Interviewer: The target is a GYD domain-containing protein from Pseudomonadota.

Target sequence: MSYVTVSNWNLESWDDSMLGIAQDKFVPMIQALGATTVSMVRTGDLSMMVVTHYPDGETAKIAAEKISEIRSEAAAEFSMSLVSVQAGEVLASG

Starting nanobody sequence: QVQLQESGGGLVQAGGSLRLSCAASGSTLSRRIAGWYRQAPGKQREFVAISFSSFPFYAGSVKGRFTISRDNAKNTVYLQMNSLEPEDTAVYYCNVIPRGRDYWGQGTQVTVSA

The two are predicted to dock like this:
């Protein structure tokens, strides 16, 4: 069954250059760990959500340590704060 | 102001090796995100290797053949390219993101002949 993680973030400031950095750097890094899709979603003026799909929970489990390191470095590099992480199996999809 | 200078490109036969260098000025590269990207004619720029939080990440097409590394004393990031194939022919760009600002080098041509 496919597996999804969702992380929510607060930002100190927003800069449009963040779109290019996300697309050119973070998406490829996360995909290199086995993710099938990565969506970085603006949820407010200074908030965003990262939704990551994996083919299964085992792939997500194997990736988890490096994903945690990516989150820590992103927080430091971009003055962001991790608010929450949720994860689970996909029970239905279209 | 951060400036990046790539070097080490050139013409090499298939199976050969090259080492690309990217010297930075105006900022230290210590624990910053640094990466290598490439663009072949008529194609979009693609990810090759990223060094992030001392972990390397590689595109599937280069994994096992290319190695990204840093020399913080020289403020330089490297890409060691081994077992080169004609499909690796491209302009290679160095990229760094000190404090969320995106900086790119001018590029260095790598040409791999059959």
């Amino acid at each position: 069954m496919s597996y999804v993680t969702v992380s929510n973030w607060n930002l100190e400031s927003w800069d449009d250059s963040m779109l290019g950095i996300a697309q050119d750097k973070f998406v490829p890094m996360i995909q290199a760990l086995g993710a099938t899709t990565v969506s970085m979603v603006r949820t407010g003026d200074l908030s965003m959500m990262v939704v990551t799909h994996y083919p299964d929970g085992e792939t997500a489990k194997i990736a988890a340590e490096k994903i945690s390191e990516i989150r820590s470095e992103a927080a430091a590099e971009f003055s962001m704060s991790l608010v929450s992480v949720q994860a689970g199996e996909v029970l239905a999809s279209g | 102001q951060v400036q990046l200078q790539e070097s080490g490109g050139g013409l090499v036969q298939a199976g050969g090796s090259l080492r690309l260098s990217c010297a930075a000025s105006g900022s230290t590269l210590s624990r910053r995100i640094a990466g290598w990207y490439r663009q072949a004619p008529g194609k979009q720029r693609e990810f090759v290797a990223i060094s992030f939080s001392s972990f390397p990440f590689y595109a599937g097409s280069v994994k096992g053949r290319f190695t990204i590394s840093r020399d913080n004393a020289k403020n330089t990031v490297y890409l060691q390219m081994n077992s080169l194939e004609p499909e690796d022919t491209a302009v290679y760009y160095c990229n760094v993101i000190p404090r969320g600002r995106d900086y790119w080098g001018q590029g260095t041509q790598v040409t791999v002949s059959a």

Designer: All the structures and binding effects we discuss are computed predictions, not measurements.

Interviewer: Numbering sequentially along each chain, take p.Ser54Asp in the binder's CDR2, where the serine has no steady target contact. How does the mutant's affinity compare with the starting design, our baseline?

Designer: Its predicted affinity matches the baseline closely. The aspartate finds no lasting partner either, which probably explains the indifference, although some CDR1 and CDR3 contacts rearrange. We keep the serine.

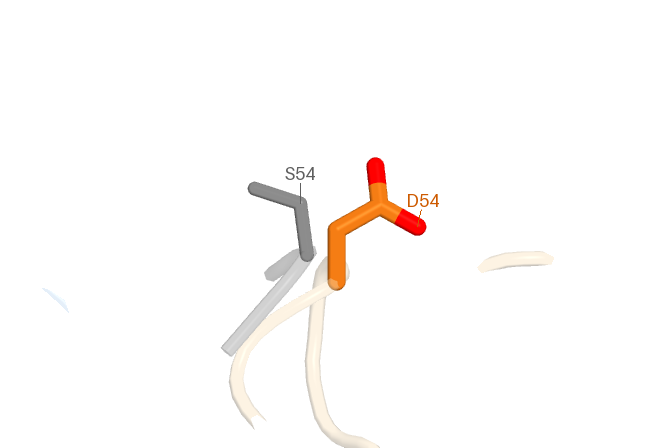
The site of p.Ser54Asp, with the old side chain gray and the new one orange; target residues, blue in these close-ups, are too distant to appear here. Here and below, any dashes link polar atoms that lie close in one sampled model; a bond that most other predictions lack is treated as absent in the text.

Interviewer: The binder's Phe52, in CDR2, rests against the target's Phe26, Met29, Ile70 and Glu73. Would p.Phe52Trp strengthen the grip?

Designer: No, predicted binding stays roughly where it was. Tryptophan keeps those contacts and also reaches the target's Ala74 and Phe78. This largely hydrophobic patch seems to have room for a bigger ring without rewarding it, so the baseline stands.

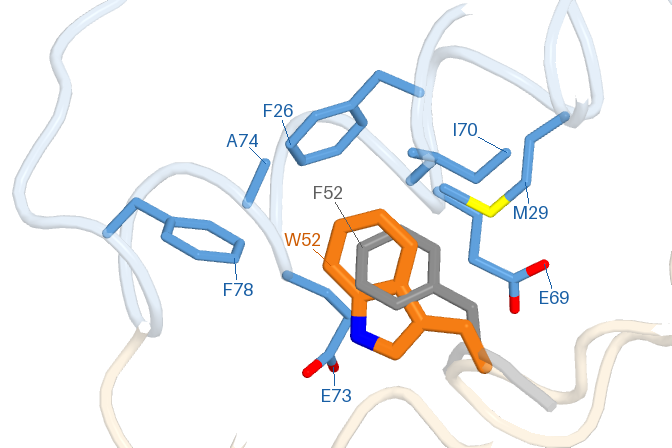
p.Phe52Trp among target residues including Phe26, Met29, Ile70, Glu73, Ala74 and Phe78.

Interviewer: In CDR1, Arg32 forms a salt bridge with the target's Glu77. Does p.Arg32Ser retain, exceed or fall short of the baseline's binding?

Designer: It falls short in the prediction, and no reliable bound arrangement emerges. Serine is short and neutral, so the likely cost is the lost charge pairing. Arginine stays.

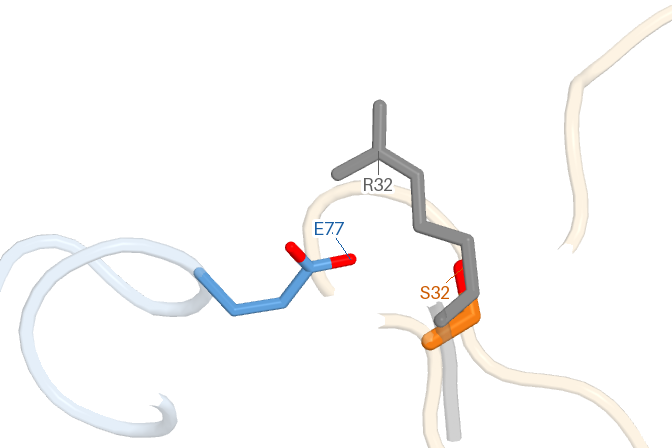
p.Arg32Ser beside the target's Glu77.

Interviewer: Asn95, in the binder's CDR3, lies against the target's Lys25 and hydrogen-bonds to it. How does p.Asn95Tyr compare?

Designer: Predicted affinity falls far below the baseline, and the mutant cannot be placed on the target with confidence. I suspect the large ring cannot fit where the compact amide meets the lysine.

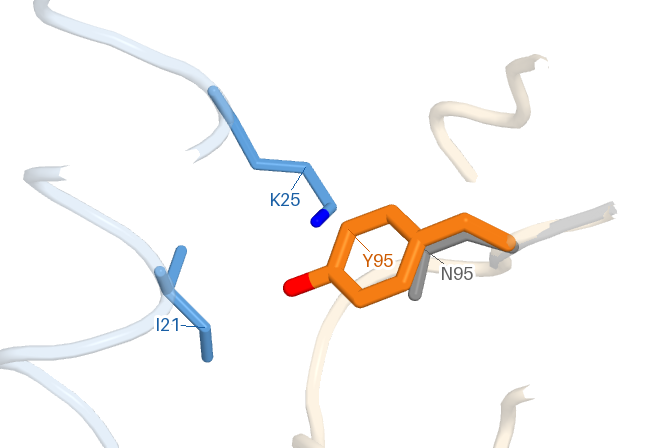
p.Asn95Tyr laid onto the baseline pose, with the target's Ile21 and Lys25.

Interviewer: Would p.Phe55Tyr tighten the hold? That CDR2 phenylalanine leans on the target's Lys66 and Glu69.

Designer: No, modelled binding is about the same. Tyrosine stays against Lys66 and adds a hydrogen bond to it, but gives up Glu69. The trade may simply be even, and we keep phenylalanine.

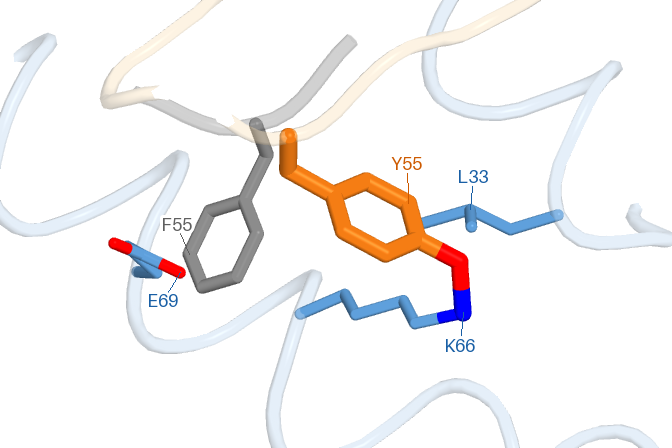
p.Phe55Tyr with the target's Leu33, Lys66 and Glu69.

Interviewer: Back to the binder's Asn95 and its hydrogen bond with the target's Lys25. Does p.Asn95Gln retain the baseline's binding?

Designer: It is predicted to fall far short, with no dependable pose. Glutamine offers the same amide one methylene farther out, which suggests that the exact reach matters here, beyond simply being polar.

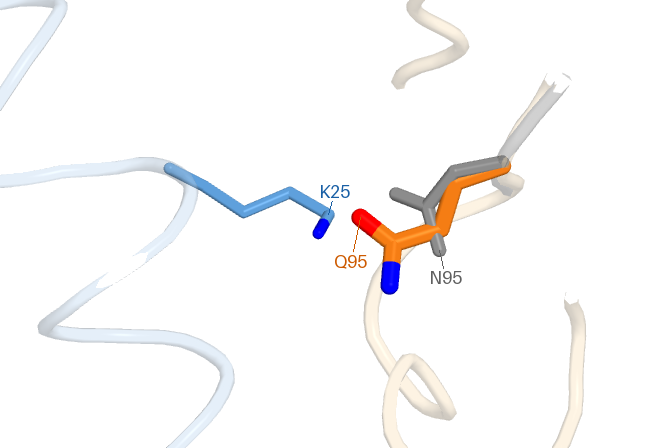
p.Asn95Gln laid onto the baseline pose, next to the target's Lys25.

Interviewer: Ile50 in CDR2 sits against the target's Lys25 and Met29. Where does p.Ile50Glu stand?

Designer: Far below the baseline in predicted affinity, and its placement is uncertain. Glutamate might seem a natural partner for lysine, but isoleucine probably serves as a nonpolar cover for the methionine and the lysine's carbon chain. Burying a charge there would be costly.

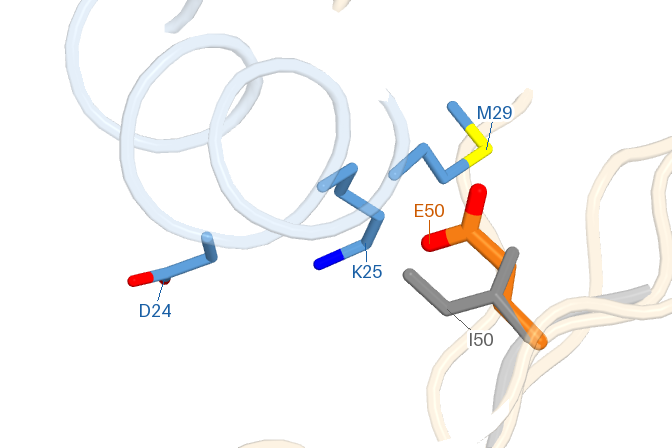
p.Ile50Glu laid onto the baseline pose, with the target's Asp24, Lys25 and Met29.

Interviewer: The binder's Ser53, also in CDR2, hydrogen-bonds to the target's Glu69. Would p.Ser53Pro strengthen binding?

Designer: No, it greatly weakens the predicted grip, leaving no trustworthy pose. Proline cannot donate a hydrogen bond, and its ring restricts the backbone, so it may both lose the glutamate and distort the loop.

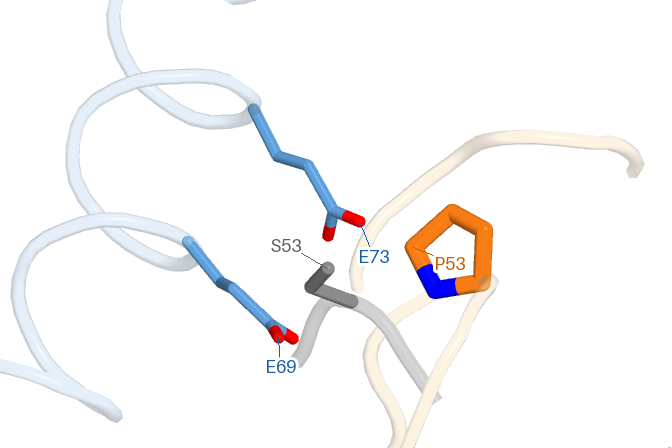
p.Ser53Pro near the target's Glu69 and Glu73.

Interviewer: Does p.Phe52Ile retain binding? It replaces the ring that meets the target's Phe26, Met29, Ile70 and Glu73.

Designer: The prediction puts it far short of the baseline, without a convincing complex. Since tryptophan is tolerated and isoleucine is not, hydrophobicity alone seems insufficient. Isoleucine branches near the backbone and may not reach far enough into the patch.

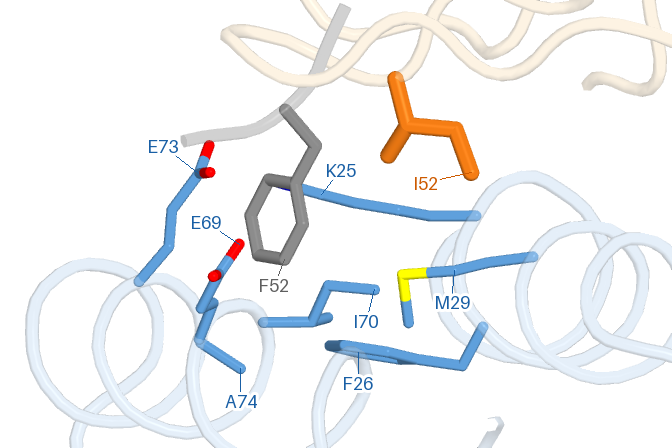
p.Phe52Ile among target residues including Phe26, Met29, Ile70 and Glu73.

Interviewer: In CDR3, Ile97 nestles against the target's Ile21, Lys25 and Phe78. How does p.Ile97Leu compare?

Designer: It outperforms the baseline in predicted affinity and becomes our new baseline. Leucine touches the same three residues, while the binder's Asp102 loses contact with the target's Ile21. That doesn't explain the gain, though moving the branch outward may give a more comfortable fit.

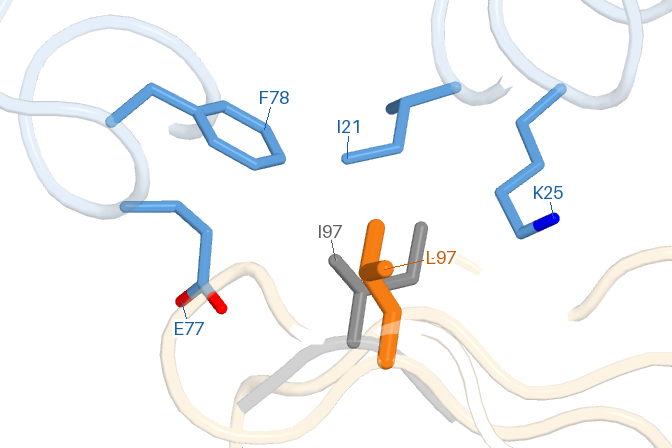
p.Ile97Leu with the target's Ile21, Lys25, Glu77 and Phe78.

Interviewer: In this baseline, Arg99 of CDR3 only grazes the target's Glu77. Would p.Arg99Ile improve the grip?

Designer: No, predicted binding is far weaker, and the pose becomes unreliable. So faint a contact hardly accounts for that. Arginine may supply longer-range attraction to the acidic surface, or isoleucine may upset the loop's shape.

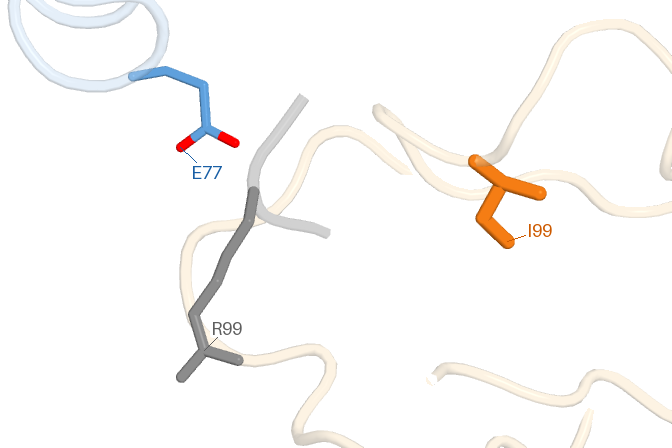
p.Arg99Ile laid onto the baseline pose, near the target's Glu77.

Interviewer: Arg31, in CDR1, likewise just brushes the target's Glu77. Does p.Arg31Leu retain, exceed or fall short of the baseline's binding?

Designer: It exceeds it in the prediction, so Leu31 joins Leu97 in the baseline. The leucine has no steady target contact, and the binder's Ile33 loses touch with the target's Phe26. The contacts offer no explanation; an effect on the loop's conformation is possible.

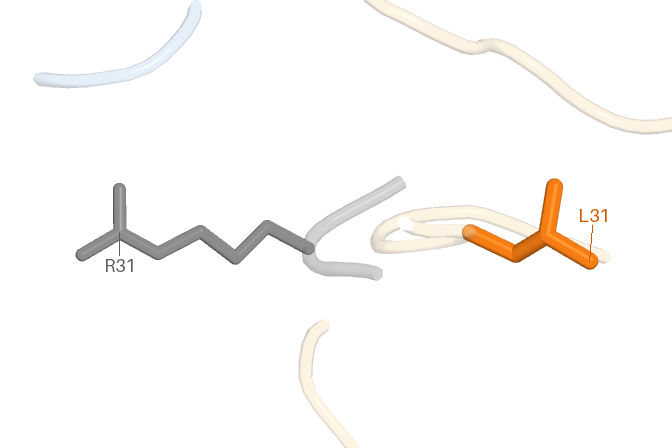
p.Arg31Leu, with the old binder laid onto the new pose and no target residue near enough to draw.

Interviewer: How does p.Phe55Asn fare, replacing the ring that lies along the target's Lys66 and Glu69?

Designer: Its predicted affinity falls short of the baseline. There is a new backbone hydrogen bond with Lys66, but the binder shifts. Its Ile33 picks up the target's Met29, Glu69 and Ile70, while its Arg32, Tyr37 and Phe47 lose their respective links to the target's Glu77, Asp24 and Pro28. Given that tyrosine is tolerated, a ring here probably helps hold the binder's orientation.

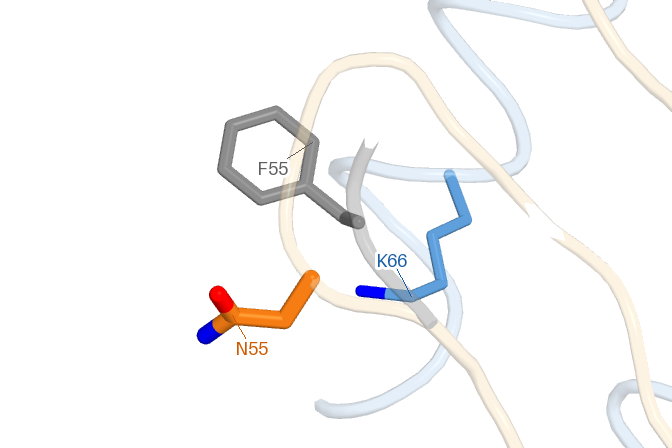
p.Phe55Asn beside the target's Lys66, with the old binder laid onto the new pose.

Interviewer: The binder's Asn95 still hydrogen-bonds to the target's Lys25. Would p.Asn95Ile strengthen the grip?

Designer: No, it is predicted to weaken it severely, and no clear binding mode appears. Isoleucine is closer in size but cannot accept that hydrogen bond. Together with tyrosine and glutamine, this suggests the site needs both a short side chain and a polar tip.

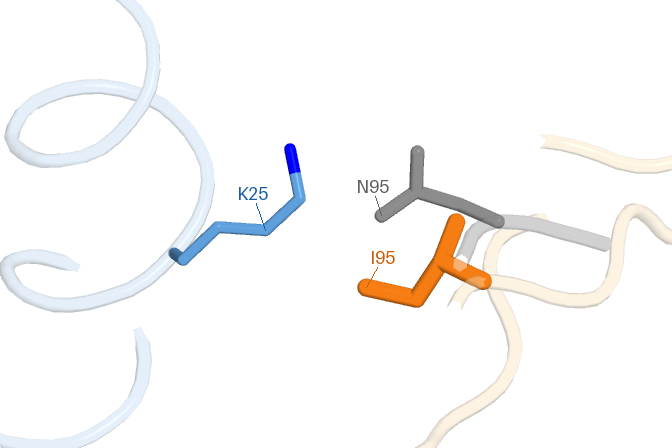
p.Asn95Ile next to the target's Lys25.

Interviewer: Phe57 in CDR2 contacts the target's Met29, Ala32, Leu33 and Ile70. Does p.Phe57Trp retain binding?

Designer: It falls far short in the model, with no well-defined placement. This hydrophobic hollow may already be filled by phenylalanine, leaving no space for the larger ring that binder position 52 accepts.

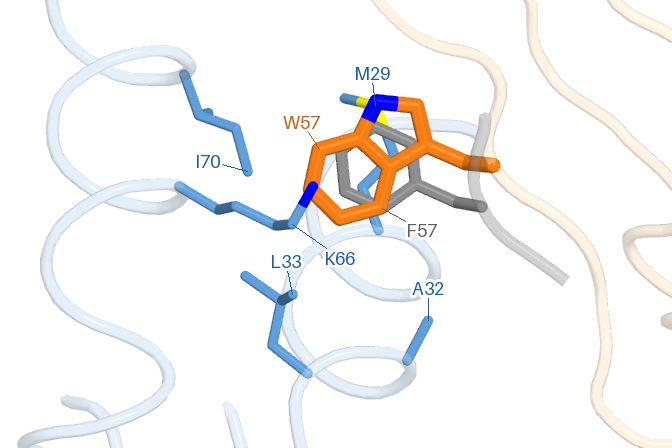
p.Phe57Trp with the target's Met29, Ala32, Leu33, Lys66 and Ile70.

Interviewer: The binder's Leu31 has no lasting contact with the target. How does p.Leu31Gly compare?

Designer: Predicted affinity is far below the baseline. Glycine makes only glancing contact with the target's Glu77, and the binder's Phe52 and Ser53 lose the target's Phe26 and Glu73, respectively. With leucine ahead of arginine and glycine far behind leucine, I infer that this side chain supports the loops, whereas glycine leaves them too flexible. Leucine stays.

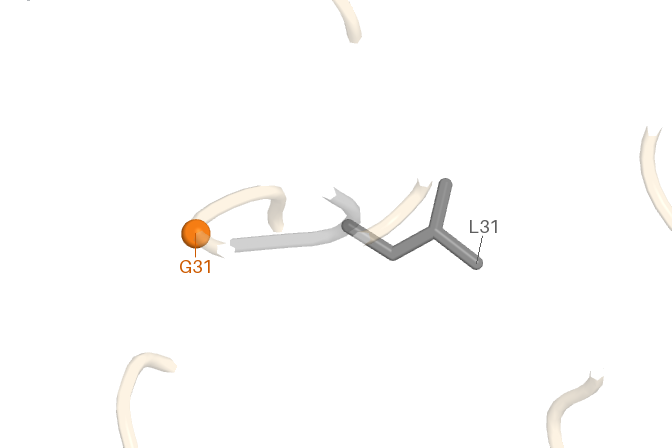
p.Leu31Gly, with the old binder laid onto the new pose and no target residue within drawing range.

Interviewer: Would p.Phe52Met strengthen the hold? The phenylalanine still meets the target's Phe26, Met29, Ile70 and Glu73.

Designer: No, computed binding stays about level, and the baseline is unchanged. Methionine loses Phe26 but keeps the other three. An aromatic ring thus appears optional: a long, flexible chain can apparently reach the patch in a way isoleucine cannot.

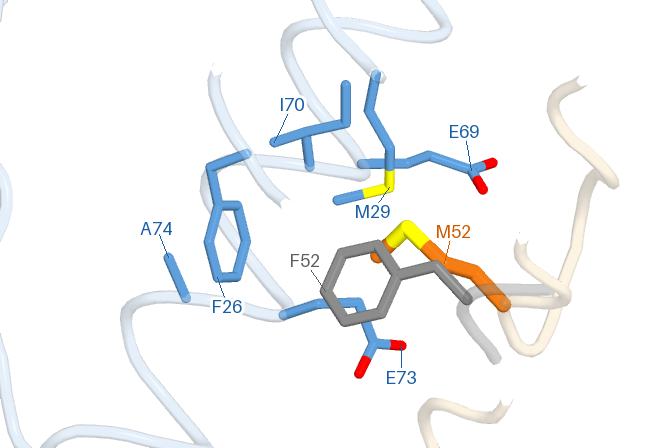
p.Phe52Met among target residues including Phe26, Met29, Ile70 and Glu73.

Interviewer: The binder's Ser53 now rests against the target's Glu73. Does p.Ser53Arg retain, exceed or fall short of the baseline's binding?

Designer: It is predicted to exceed it, and we carry Arg53 forward with both leucines. Arginine forms a salt bridge with Glu73, the likely source of the gain, and unlike proline it leaves the backbone unrestricted. Nearby contacts adjust too: the binder's Ile33 gains the target's Lys25 and Phe26, while its Phe52 trades the target's Phe26 for Lys66.

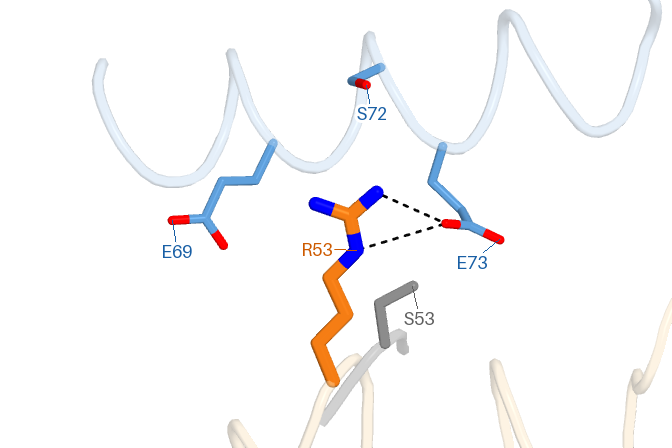
p.Ser53Arg with the target's Glu69, Ser72 and Glu73.

Interviewer: Pro98 in CDR3 has no steady contact with the target. How does p.Pro98Ile compare?

Designer: It matches the baseline closely in predicted affinity. Isoleucine only skims the target's Glu77, and a few contacts shift elsewhere. The position seems too peripheral for the added hydrophobic surface to help, so proline stays.

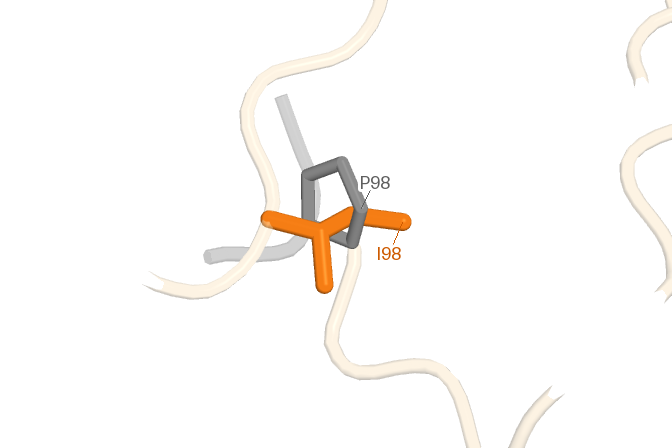
The site of p.Pro98Ile, with no target residue close enough to show.

Interviewer: Which design comes out best overall?

Designer: The one combining p.Ile97Leu, p.Arg31Leu and p.Ser53Arg. Its predicted binding is far better than the starting design's, and its interface is modelled with confidence.

Its sequence is: QVQLQESGGGLVQAGGSLRLSCAASGSTLSLRIAGWYRQAPGKQREFVAISFRSFPFYAGSVKGRFTISRDNAKNTVYLQMNSLEPEDTAVYYCNVLPRGRDYWGQGTQVTVSA

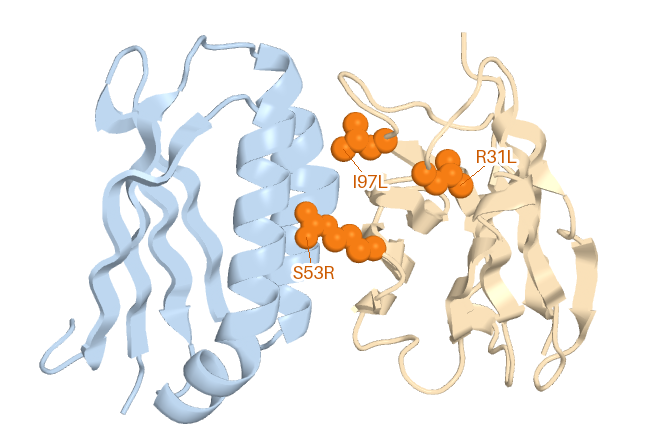
The final complex, with the target pale blue, the binder pale orange and the side chains that differ from the start as orange spheres.

Interviewer: What does this target want from a binder?

Designer: The predictions favor well-fitted hydrophobic side chains on its helical face, with positive charge near its glutamates. Around the target's Met29, that means isoleucine at binder position 50, phenylalanine at 57, and a nonpolar residue with reach at 52, whether phenylalanine, tryptophan or methionine. Position 55 prefers an aromatic ring against the target's Lys66.

At the target's Lys25, they favor the binder's Asn95 for its hydrogen bond, with Leu97 alongside also touching the target's Ile21. The binder's Arg32 and Arg53 both pair with the target's Glu73 in the final model. The binder's Asp102 pairs with the target's Lys25, and its framework residues Tyr37, Arg45 and Phe47 meet the target's Asp24 and Pro28, though none of these four is tested by mutation. Leu31 and Arg99 are worth keeping in the binder despite little direct contact.

The changes the predictions discourage in the binder are a negative charge at 50, isoleucine at 52 or 99, proline at 53, asparagine at 55, extra bulk at 57, glycine at 31, loss of the arginine at 32, and any of the replacements tried for Asn95.